# Fitting an antibody to the acidic and oily patches of chloroplast IF-1

How can one binding surface satisfy both charged and greasy side chains? This site on chloroplast translation initiation factor IF-1, from Euphyllophyta, mixes acidic residues with leucines and prolines. Carboxylates need polar partners when they leave water, while the hydrocarbon beside them needs a close-fitting nonpolar cover.

The target sequence is: MKEQKLIHEGLITESLPNGTPPPVHLDNEDLILGYISGEIRRSLIRILLGDRVKIEISRYDSTRGRIIYRLRNKDSSD

The starting antibody Fv is: VH: EVQLQQSGAELVKPGASVKLSCTASGFSLTRDVVHWVKQRPEQGLEWIGRINPGKGITRYDPKFQGKATITADTSSNSAYLQVSSLTSEDTAVYYCARFEILRVYMDYWGQGTSVTVSS VL: DIQMTQTTSSLSASLGDRVTISCRASQDIYKAVNWYQQKPDGTVKLLIYYANNLQSGVPSRFSGSGSGTDYSLTISNLEQEDVATYFCQQWLGRPWTFGGGTKLEIK

Structure prediction before any mutation:
Amino acid sequence: MKEQKLIHEGLITESLPNGTPPPVHLDNEDLILGYISGEIRRSLIRILLGDRVKIEISRYDSTRGRIIYRLRNKDSSD
Amino acid sequence: EVQLQQSGAELVKPGASVKLSCTASGFSLTRDVVHWVKQRPEQGLEWIGRINPGKGITRYDPKFQGKATITADTSSNSAYLQVSSLTSEDTAVYYCARFEILRVYMDYWGQGTSVTVSS
Amino acid sequence: DIQMTQTTSSLSASLGDRVTISCRASQDIYKAVNWYQQKPDGTVKLLIYYANNLQSGVPSRFSGSGSGTDYSLTISNLEQEDVATYFCQQWLGRPWTFGGGTKLEIK
Repeated sequence: MKEQKLIHEGLITESLPNGTPPPVHLDNEDLILGYISGEIRRSLIRILLGDRVKIEISRYDSTRGRIIYRLRNKDSSD
Repeated sequence: EVQLQQSGAELVKPGASVKLSCTASGFSLTRDVVHWVKQRPEQGLEWIGRINPGKGITRYDPKFQGKATITADTSSNSAYLQVSSLTSEDTAVYYCARFEILRVYMDYWGQGTSVTVSS
Repeated sequence: DIQMTQTTSSLSASLGDRVTISCRASQDIYKAVNWYQQKPDGTVKLLIYYANNLQSGVPSRFSGSGSGTDYSLTISNLEQEDVATYFCQQWLGRPWTFGGGTKLEIK
């Protein structure tokens, strides 16, 4: 049986240096650890505190998820 | 001056319910999350659950599901914990704590409310 | 549930000492751990978040370290105000859980 994965949205929290996985505060109020997908890493996209992201989460491990997309958040800029 | 002011000590009988309050000053509950933590004598801290008052979403430790009810009233800038069907195991100090939505920690705690369940 | 174990329930040390308080998780928690101080009057303060980050306003004599399942809080140059119970807390999985606490006394 293939693993089902769900796409969630959330906010990047306390992003720390040294490659520490950024915690993501999901819209459903769960807090999970995100890791950056190879696609985002190859694109050199920086993930910053408060960025809104899409994150792929397995139903078998809800403590971690794969950040697959950074949403542009023009409304929160200066 | 971020503060969380908790309601006063309670002495209650087994089988009753108690409702504890936690009032914020210096910040708005609509922008943050409130956690509730239980501490029994000679025991550690237990996470009960949390509420995001702006969204009305709660989360609980399964052990407290049905035992505890967390609510909030944004107009009074207050969160509440109701503990039902009280037994001696509910005798504890109950803390509320603030959790900023972009953080991973509880940075401001109330002073605690002592609840004693006695026949 | 993820269990957090502080095997040392109390310790006694002298002013100026360096002490280390240990905390072990029942599984890898990827540094998702915080440290709290509870004073004898019941006041609780955050000291360290995400394993090794010092909270604003906390003296630099406090530090955190660890990875995997093993984490520690170190207090250098002990002062009288450090008399308290110290708790680790994991936030990787719900329910969030605390260690049993380590009570520090100055002899």

Every structure and binding effect described here is inferred by computation, and none is measured. Numbering runs sequentially along each chain. Antibody residues carry VH or VL, and residues without a prefix belong to the target. Each variant is built from, and compared with, the best design so far, called the incumbent.

## 1. VL W91F

VL W91, in CDR-L3, rests against P23, L31 and L33. What happens when a smaller ring takes its place?

The substitution is predicted to be harmless, and the incumbent stays. Phenylalanine only grazes those three residues, so the contacts alone do not explain the tie.

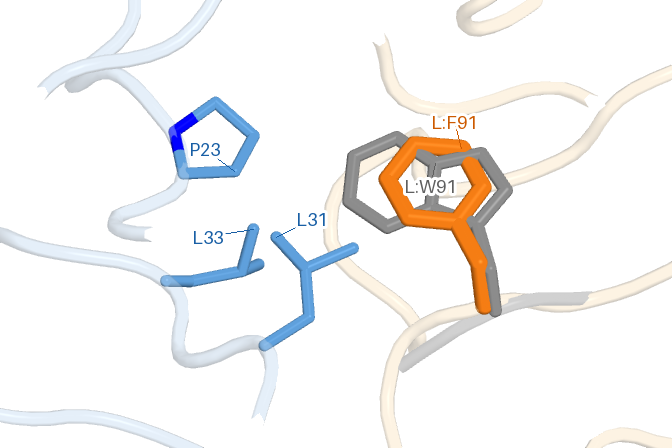
VL W91F beside P23, L31 and L33, with the old side chain in gray, the new one in orange and target residues in blue. Each close-up shows one of several predicted models, with close polar atoms joined by dashes; a bond that most other predictions lack is treated as absent in the text.

## 2. VL Y49W/N52Q

Framework residue VL Y49 leans on E14, while VL N52 in CDR-L2 has no lasting target contact. What does enlarging both do?

The variant comes out ahead in the prediction and becomes the incumbent. Tryptophan covers E14 and S15, and glutamine reaches L16. VH R103 also settles against E14, and VL Y50 trades T20 for S15. Broader coverage of this loop probably helps, though the pairing hides each substitution's share.

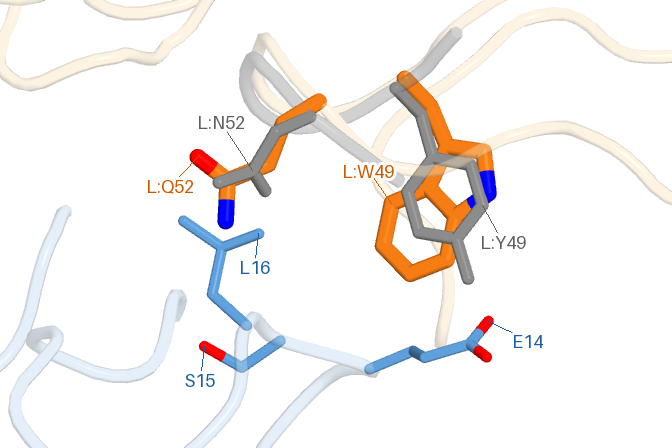
VL Y49W/N52Q with E14, S15 and L16.

## 3. VH R103K and VL L92F

VH R103, in CDR-H3, forms a salt bridge with E14, and VL L92, in CDR-L3, touches L33 and T63. How do a different cation and an aromatic ring compare?

Predicted binding is about the same, so neither is kept. Lysine preserves the salt bridge, and phenylalanine retains both contacts while adding R64. Each seems to do its predecessor's job.

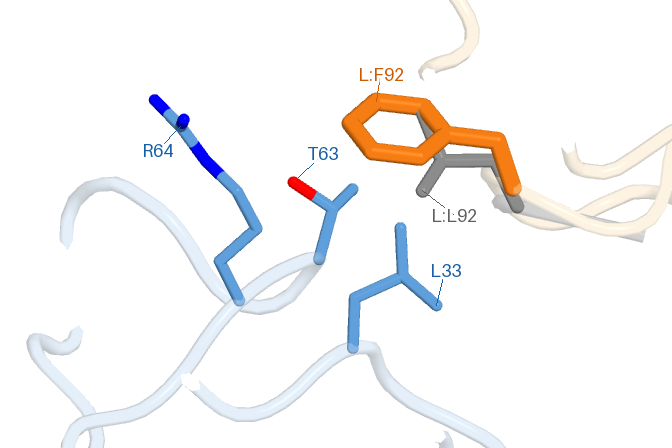
VL L92F with L33, T63 and R64.

## 4. VL K31E/W49L

VL K31, in CDR-L1, lies against L16, and VL W49 covers E14 and S15. What follows from reversing the charge of one and shrinking the other?

The pair is predicted to weaken binding greatly. Glutamate finds no stable contact, leucine only brushes L16, and VL Y50 and VL Q52 lose S15 and L16 respectively. Uncovering the loop is a likely cause, and negative charge may also suit this acidic site poorly.

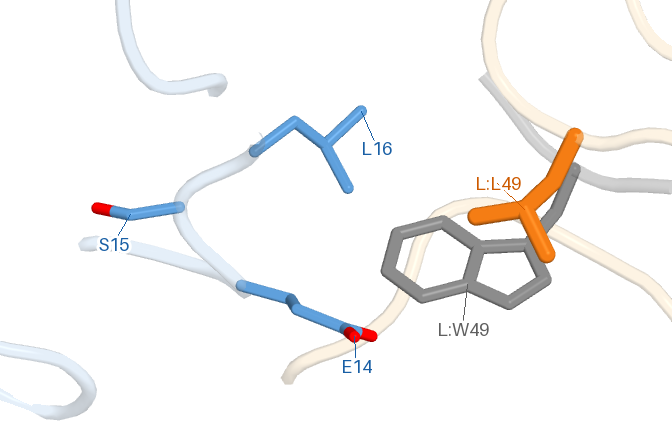
VL W49L with E14, S15 and L16.

## 5. VH R103H and VL W49Y

VH R103 pairs its charge with E14, and VL W49 lies over E14 and S15. How do histidine and the original tyrosine serve here?

This variant falls behind in the prediction. Both new residues hydrogen-bond to E14, but the salt bridge goes and tyrosine misses S15. Histidine is short and mostly neutral, so lost charge pairing may matter, as may the smaller ring at VL 49.

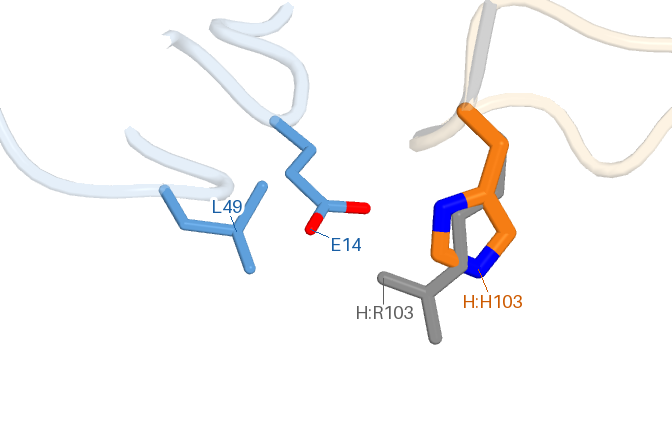
VH R103H with E14 and L49.

## 6. VL N53M

VL N53, in CDR-L2, only skims S15 and L16. What does a longer, nonpolar side chain do there?

Methionine is predicted to strengthen binding, and this variant is the new incumbent. It lies against L16 and P17, whose hydrocarbon surfaces probably suit a flexible thioether better than a short amide.

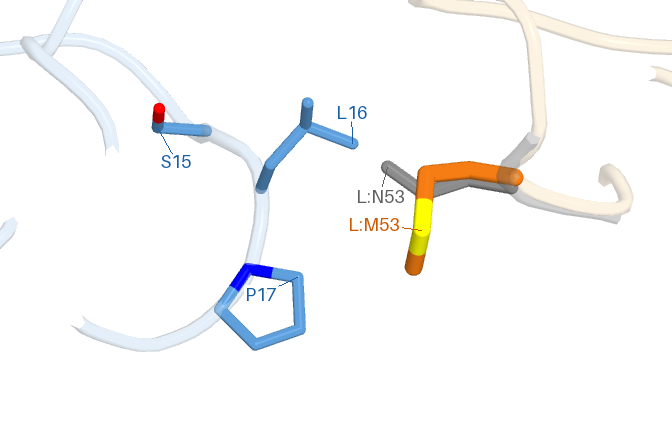
VL N53M with S15, L16 and P17.

## 7. VH R103H and VL W49Y, with VL M53 present

VH R103 still bridges to E14, and VL W49 still covers E14 and S15. How does the same pair of substitutions fare with methionine nearby?

Again it is predicted to be harmful. Tyrosine hydrogen-bonds to E14, while histidine now hardly reaches T13 or E14. Both backgrounds suggest a preference for the cation, the larger ring or both.

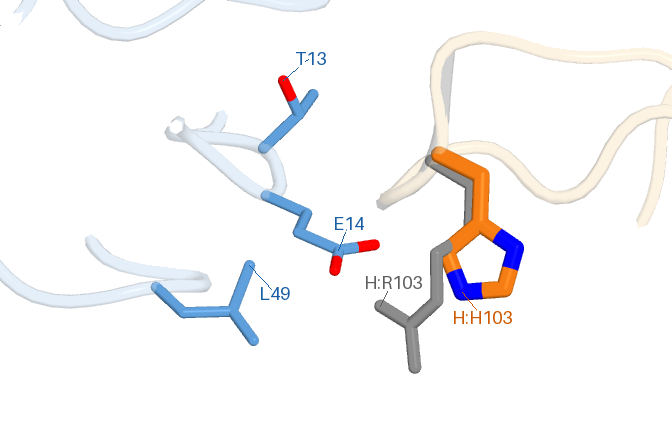
VH R103H with T13, E14 and L49.

## 8. VL Q52N

VL Q52 touches L16. What happens when it alone reverts to asparagine, one methylene shorter?

The reversion comes out behind in the prediction. Asparagine keeps the amide but scarcely meets L16, so reach appears to be what counts. This isolates a contribution from glutamine, which stays.

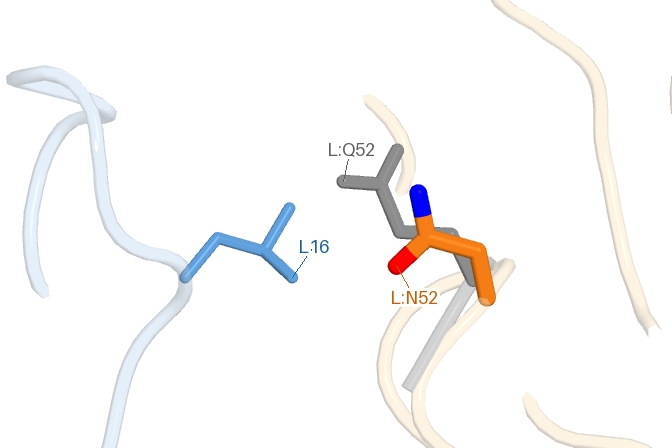
VL Q52N with L16.

## 9. VL G93Y/P95I

In CDR-L3, VL G93 makes only glancing contact with T63, and VL P95 has no persistent target contact. What comes of replacing two residues that shape a loop's backbone?

The pair is predicted to be helpful and joins the incumbent. Tyrosine lies against D30, S62 and T63, and its backbone hydrogen-bonds to that of L31. VL R94 adds close contact with D30, although VH L102 loses L49. Isoleucine stays off the target but may alter the loop's shape, so tyrosine cannot take sole credit.

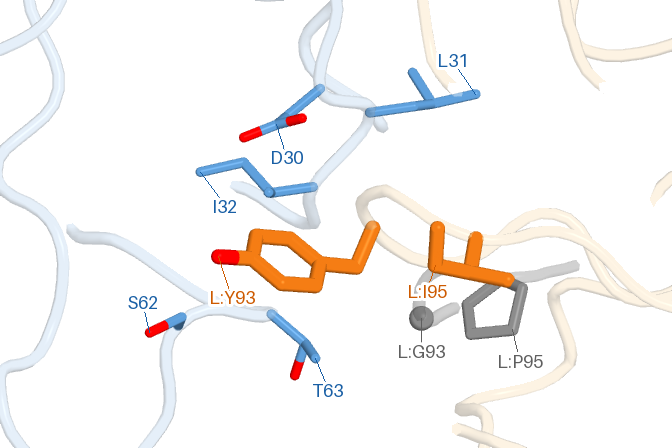
VL G93Y/P95I with D30, L31, I32, S62 and T63.

## 10. VH V33I/I101K

VH V33, in CDR-H1, lightly touches H25 and E29. VH I101, in CDR-H3, lies against H25 and hydrogen-bonds to it through the backbone. What do extra bulk and a new charge do?

The prediction is essentially unchanged, and the incumbent stands. Lysine keeps the backbone bond but gives up the packing, which VH I33 now supplies. VH K55 gains a salt bridge to D27. Gains and losses may simply cancel.

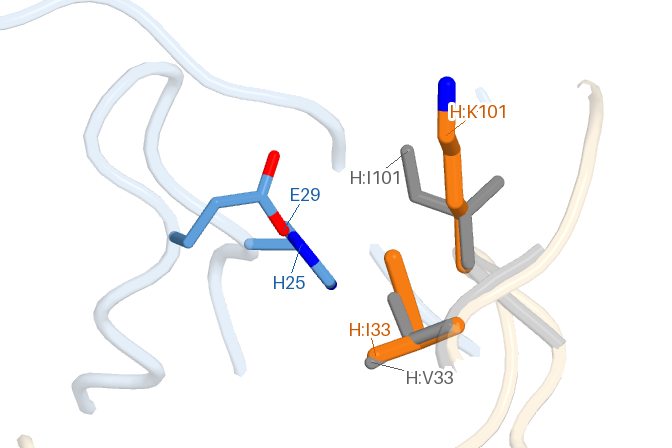
VH V33I/I101K with H25 and E29.

## 11. VH K55I and VL Y93H

VH K55, in CDR-H2, forms a salt bridge with E29 and bonds to the D27 backbone. VL Y93 meets D30, S62, T63 and the L31 backbone. What if one loses its charge and the other takes a smaller ring?

The combination is predicted to weaken binding. Isoleucine makes neither polar interaction. Histidine keeps the L31 bond and adds one to S62, but leaves D30, while VL W96 loses L31. Poorer pairing with the acidic stretch is a plausible cause.

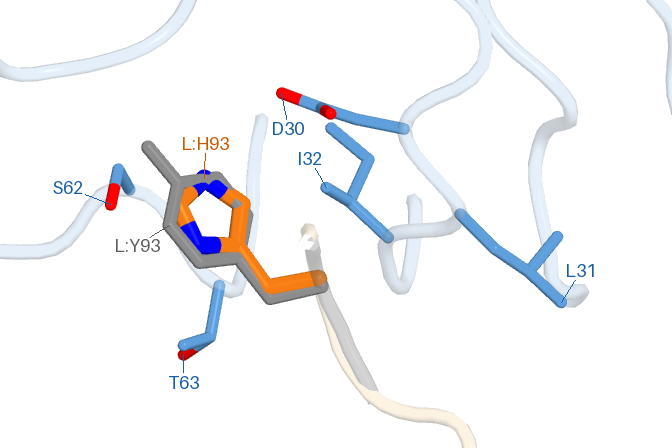
VL Y93H with D30, L31, I32, S62 and T63.

## 12. VH N52K/V104Y

VH N52, in CDR-H2, hydrogen-bonds to E29, and VH V104, in CDR-H3, nestles against P23 and L31. How does the site respond to a cation and a large ring?

The variant lands far behind in the prediction. Lysine touches E29 without a hydrogen bond or salt bridge, and VH K55 loses its own bridge. Tyrosine extends to T13 and E14 and bonds to the E14 backbone. Disrupted pairing at E29, crowding by the ring or both could be responsible.

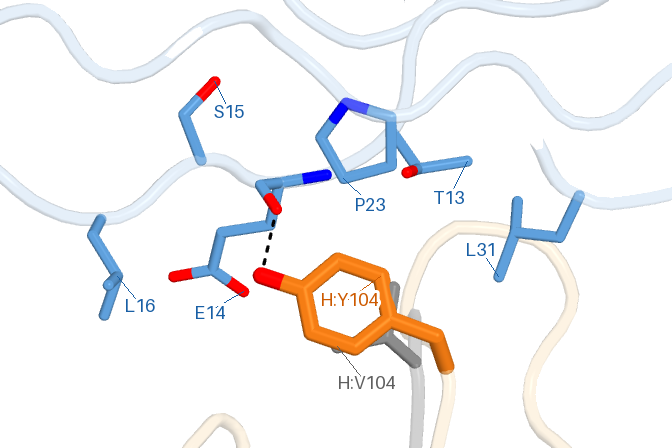
VH V104Y with T13, E14, S15, L16, P23 and L31.

## 13. VH Y105H and VL W96E

VH Y105, in CDR-H3, just brushes E14, while VL W96, in CDR-L3, covers L31. What do histidine and glutamate make of these aromatic positions?

They are predicted to be very harmful. Neither holds a target contact, and VH R103 no longer presses against E14. A carboxylate is a poor cover for leucine and may be repelled by nearby acids, but histidine could contribute too.

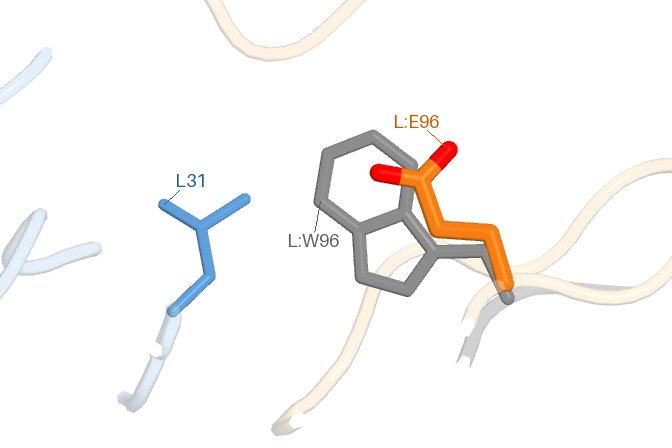
VL W96E with L31.

## 14. VL Y50M

VL Y50, in CDR-L2, touches S15, L16 and P23 and hydrogen-bonds to the P21 backbone. How does methionine compare here?

Predicted binding weakens. Methionine retains L16 and P23 but loses S15 and the hydrogen bond, and VL W96 slips off L31. This position seems to use both tyrosine's ring and its hydroxyl.

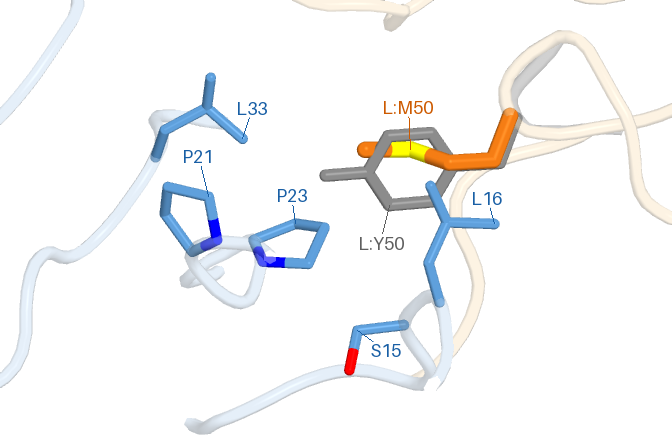
VL Y50M with S15, L16, P21, P23 and L33.

## 15. VH F99S and VL R94V

VH F99, in CDR-H3, sits at the fringe of H25 and L31. VL R94, in CDR-L3, lies against D30 and forms a salt bridge with it. What happens when both shrink?

The variant trails by a wide margin in the prediction, and its position on the target is too uncertain to assign contacts. Valine cannot pair with D30, and serine may leave CDR-H3 less supported, but both explanations are conjecture.

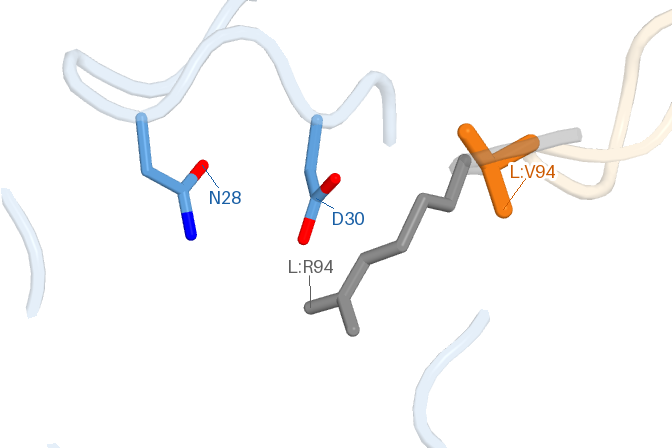
VL R94V with N28 and D30.

## 16. VH V104Y

VH V104 sits against P23 and L31. What does tyrosine do here when VH N52 is left intact?

On its own it is predicted to weaken binding severely. It again reaches T13 and E14, but VL Y93 loses D30 and its L31 backbone bond, and VL W96 loses L31. The ring probably wedges CDR-L3 away from the target, so a residue can gain contacts at its neighbors' expense.

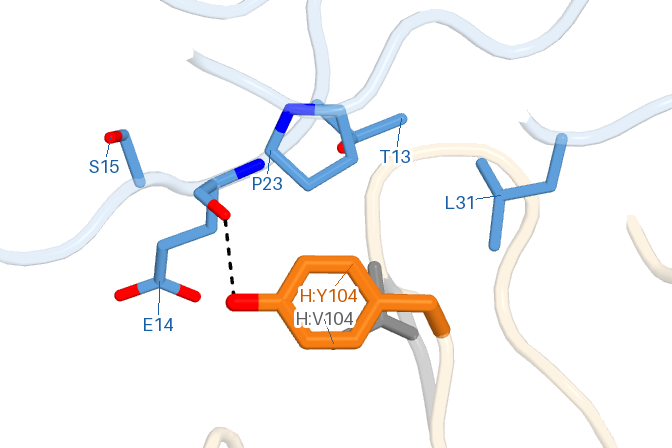
VH V104Y with T13, E14, S15, P23 and L31.

## 17. VH Y105P

VH Y105 has only marginal contact with E14. What does proline do at such a position?

It is predicted to be highly harmful. Proline makes no lasting contact, VH I101 loses its backbone bond to H25, and VH R103 and VL W96 lose packing against E14 and L31. Tyrosine may support the shape of CDR-H3, which would also fit the earlier histidine variant.

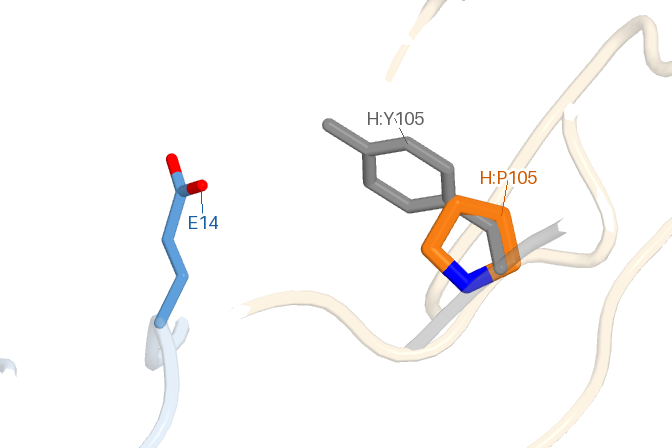
VH Y105P with E14.

## 18. VH K55R

VH K55 bonds to the D27 backbone and bridges to E29. How does arginine's broader charged group compare?

It is predicted to be harmless but no better, so lysine stays. Arginine bridges to both D27 and E29 and bonds to the L26 backbone. It also approaches the target's R52, whose like charge may offset the gain.

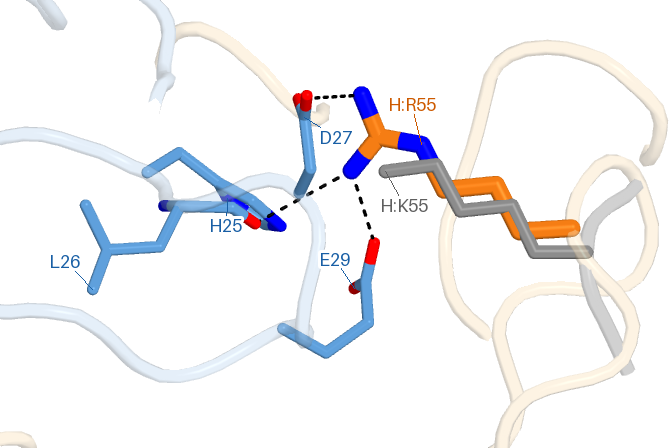
VH K55R with H25, L26, D27 and E29.

## What this target wants from a binder

The best design carries VL Y49W/N52Q/N53M/G93Y/P95I with VH unchanged. It comes out far ahead of the start in the prediction, with moderate confidence in its modelled interface.

Its sequence is: VH: EVQLQQSGAELVKPGASVKLSCTASGFSLTRDVVHWVKQRPEQGLEWIGRINPGKGITRYDPKFQGKATITADTSSNSAYLQVSSLTSEDTAVYYCARFEILRVYMDYWGQGTSVTVSS VL: DIQMTQTTSSLSASLGDRVTISCRASQDIYKAVNWYQQKPDGTVKLLIWYAQMLQSGVPSRFSGSGSGTDYSLTISNLEQEDVATYFCQQWLYRIWTFGGGTKLEIK

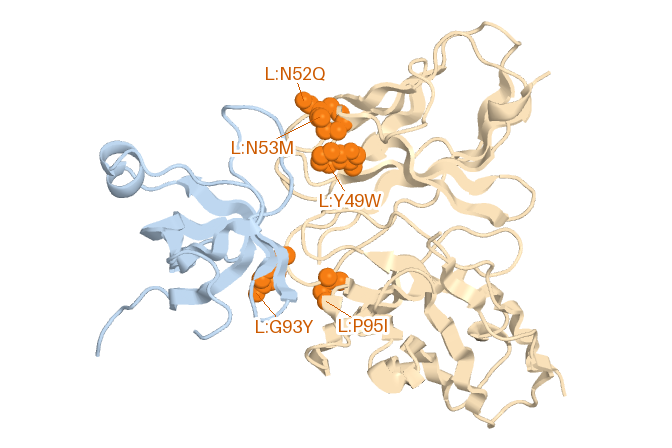
The final complex, with the target in pale blue, the binder in pale orange and side chains that differ from the start as orange spheres.

The predictions favor positive partners for the acids: VH R103 for E14, VH K55 for E29, and VH R59 and VL R94 for D30. Lysine and arginine both appear workable at VH 55 and VH 103. VH R50 and VH N52 add hydrogen bonds around E29, while the backbones of VH I101 and VH L102 engage H25 and E14.

Along the loop from E14 to P17, they favor broad cover and reach, supplied by VL W49, VL Y50, VL Q52 and VL M53. Around P23 and L31, they favor a compact VH V104 beside aromatics at VL 91 and VL 96. VL Y93, introduced with VL I95, extends the interface to S62 and T63.

The changes to avoid, on these predictions, are a bulky ring at VH 104, proline at VH 105 and loss of the tyrosine at VL 50. Variants that remove a salt bridge or put glutamate beside the target's leucines also fare poorly, although each of those carries a second substitution.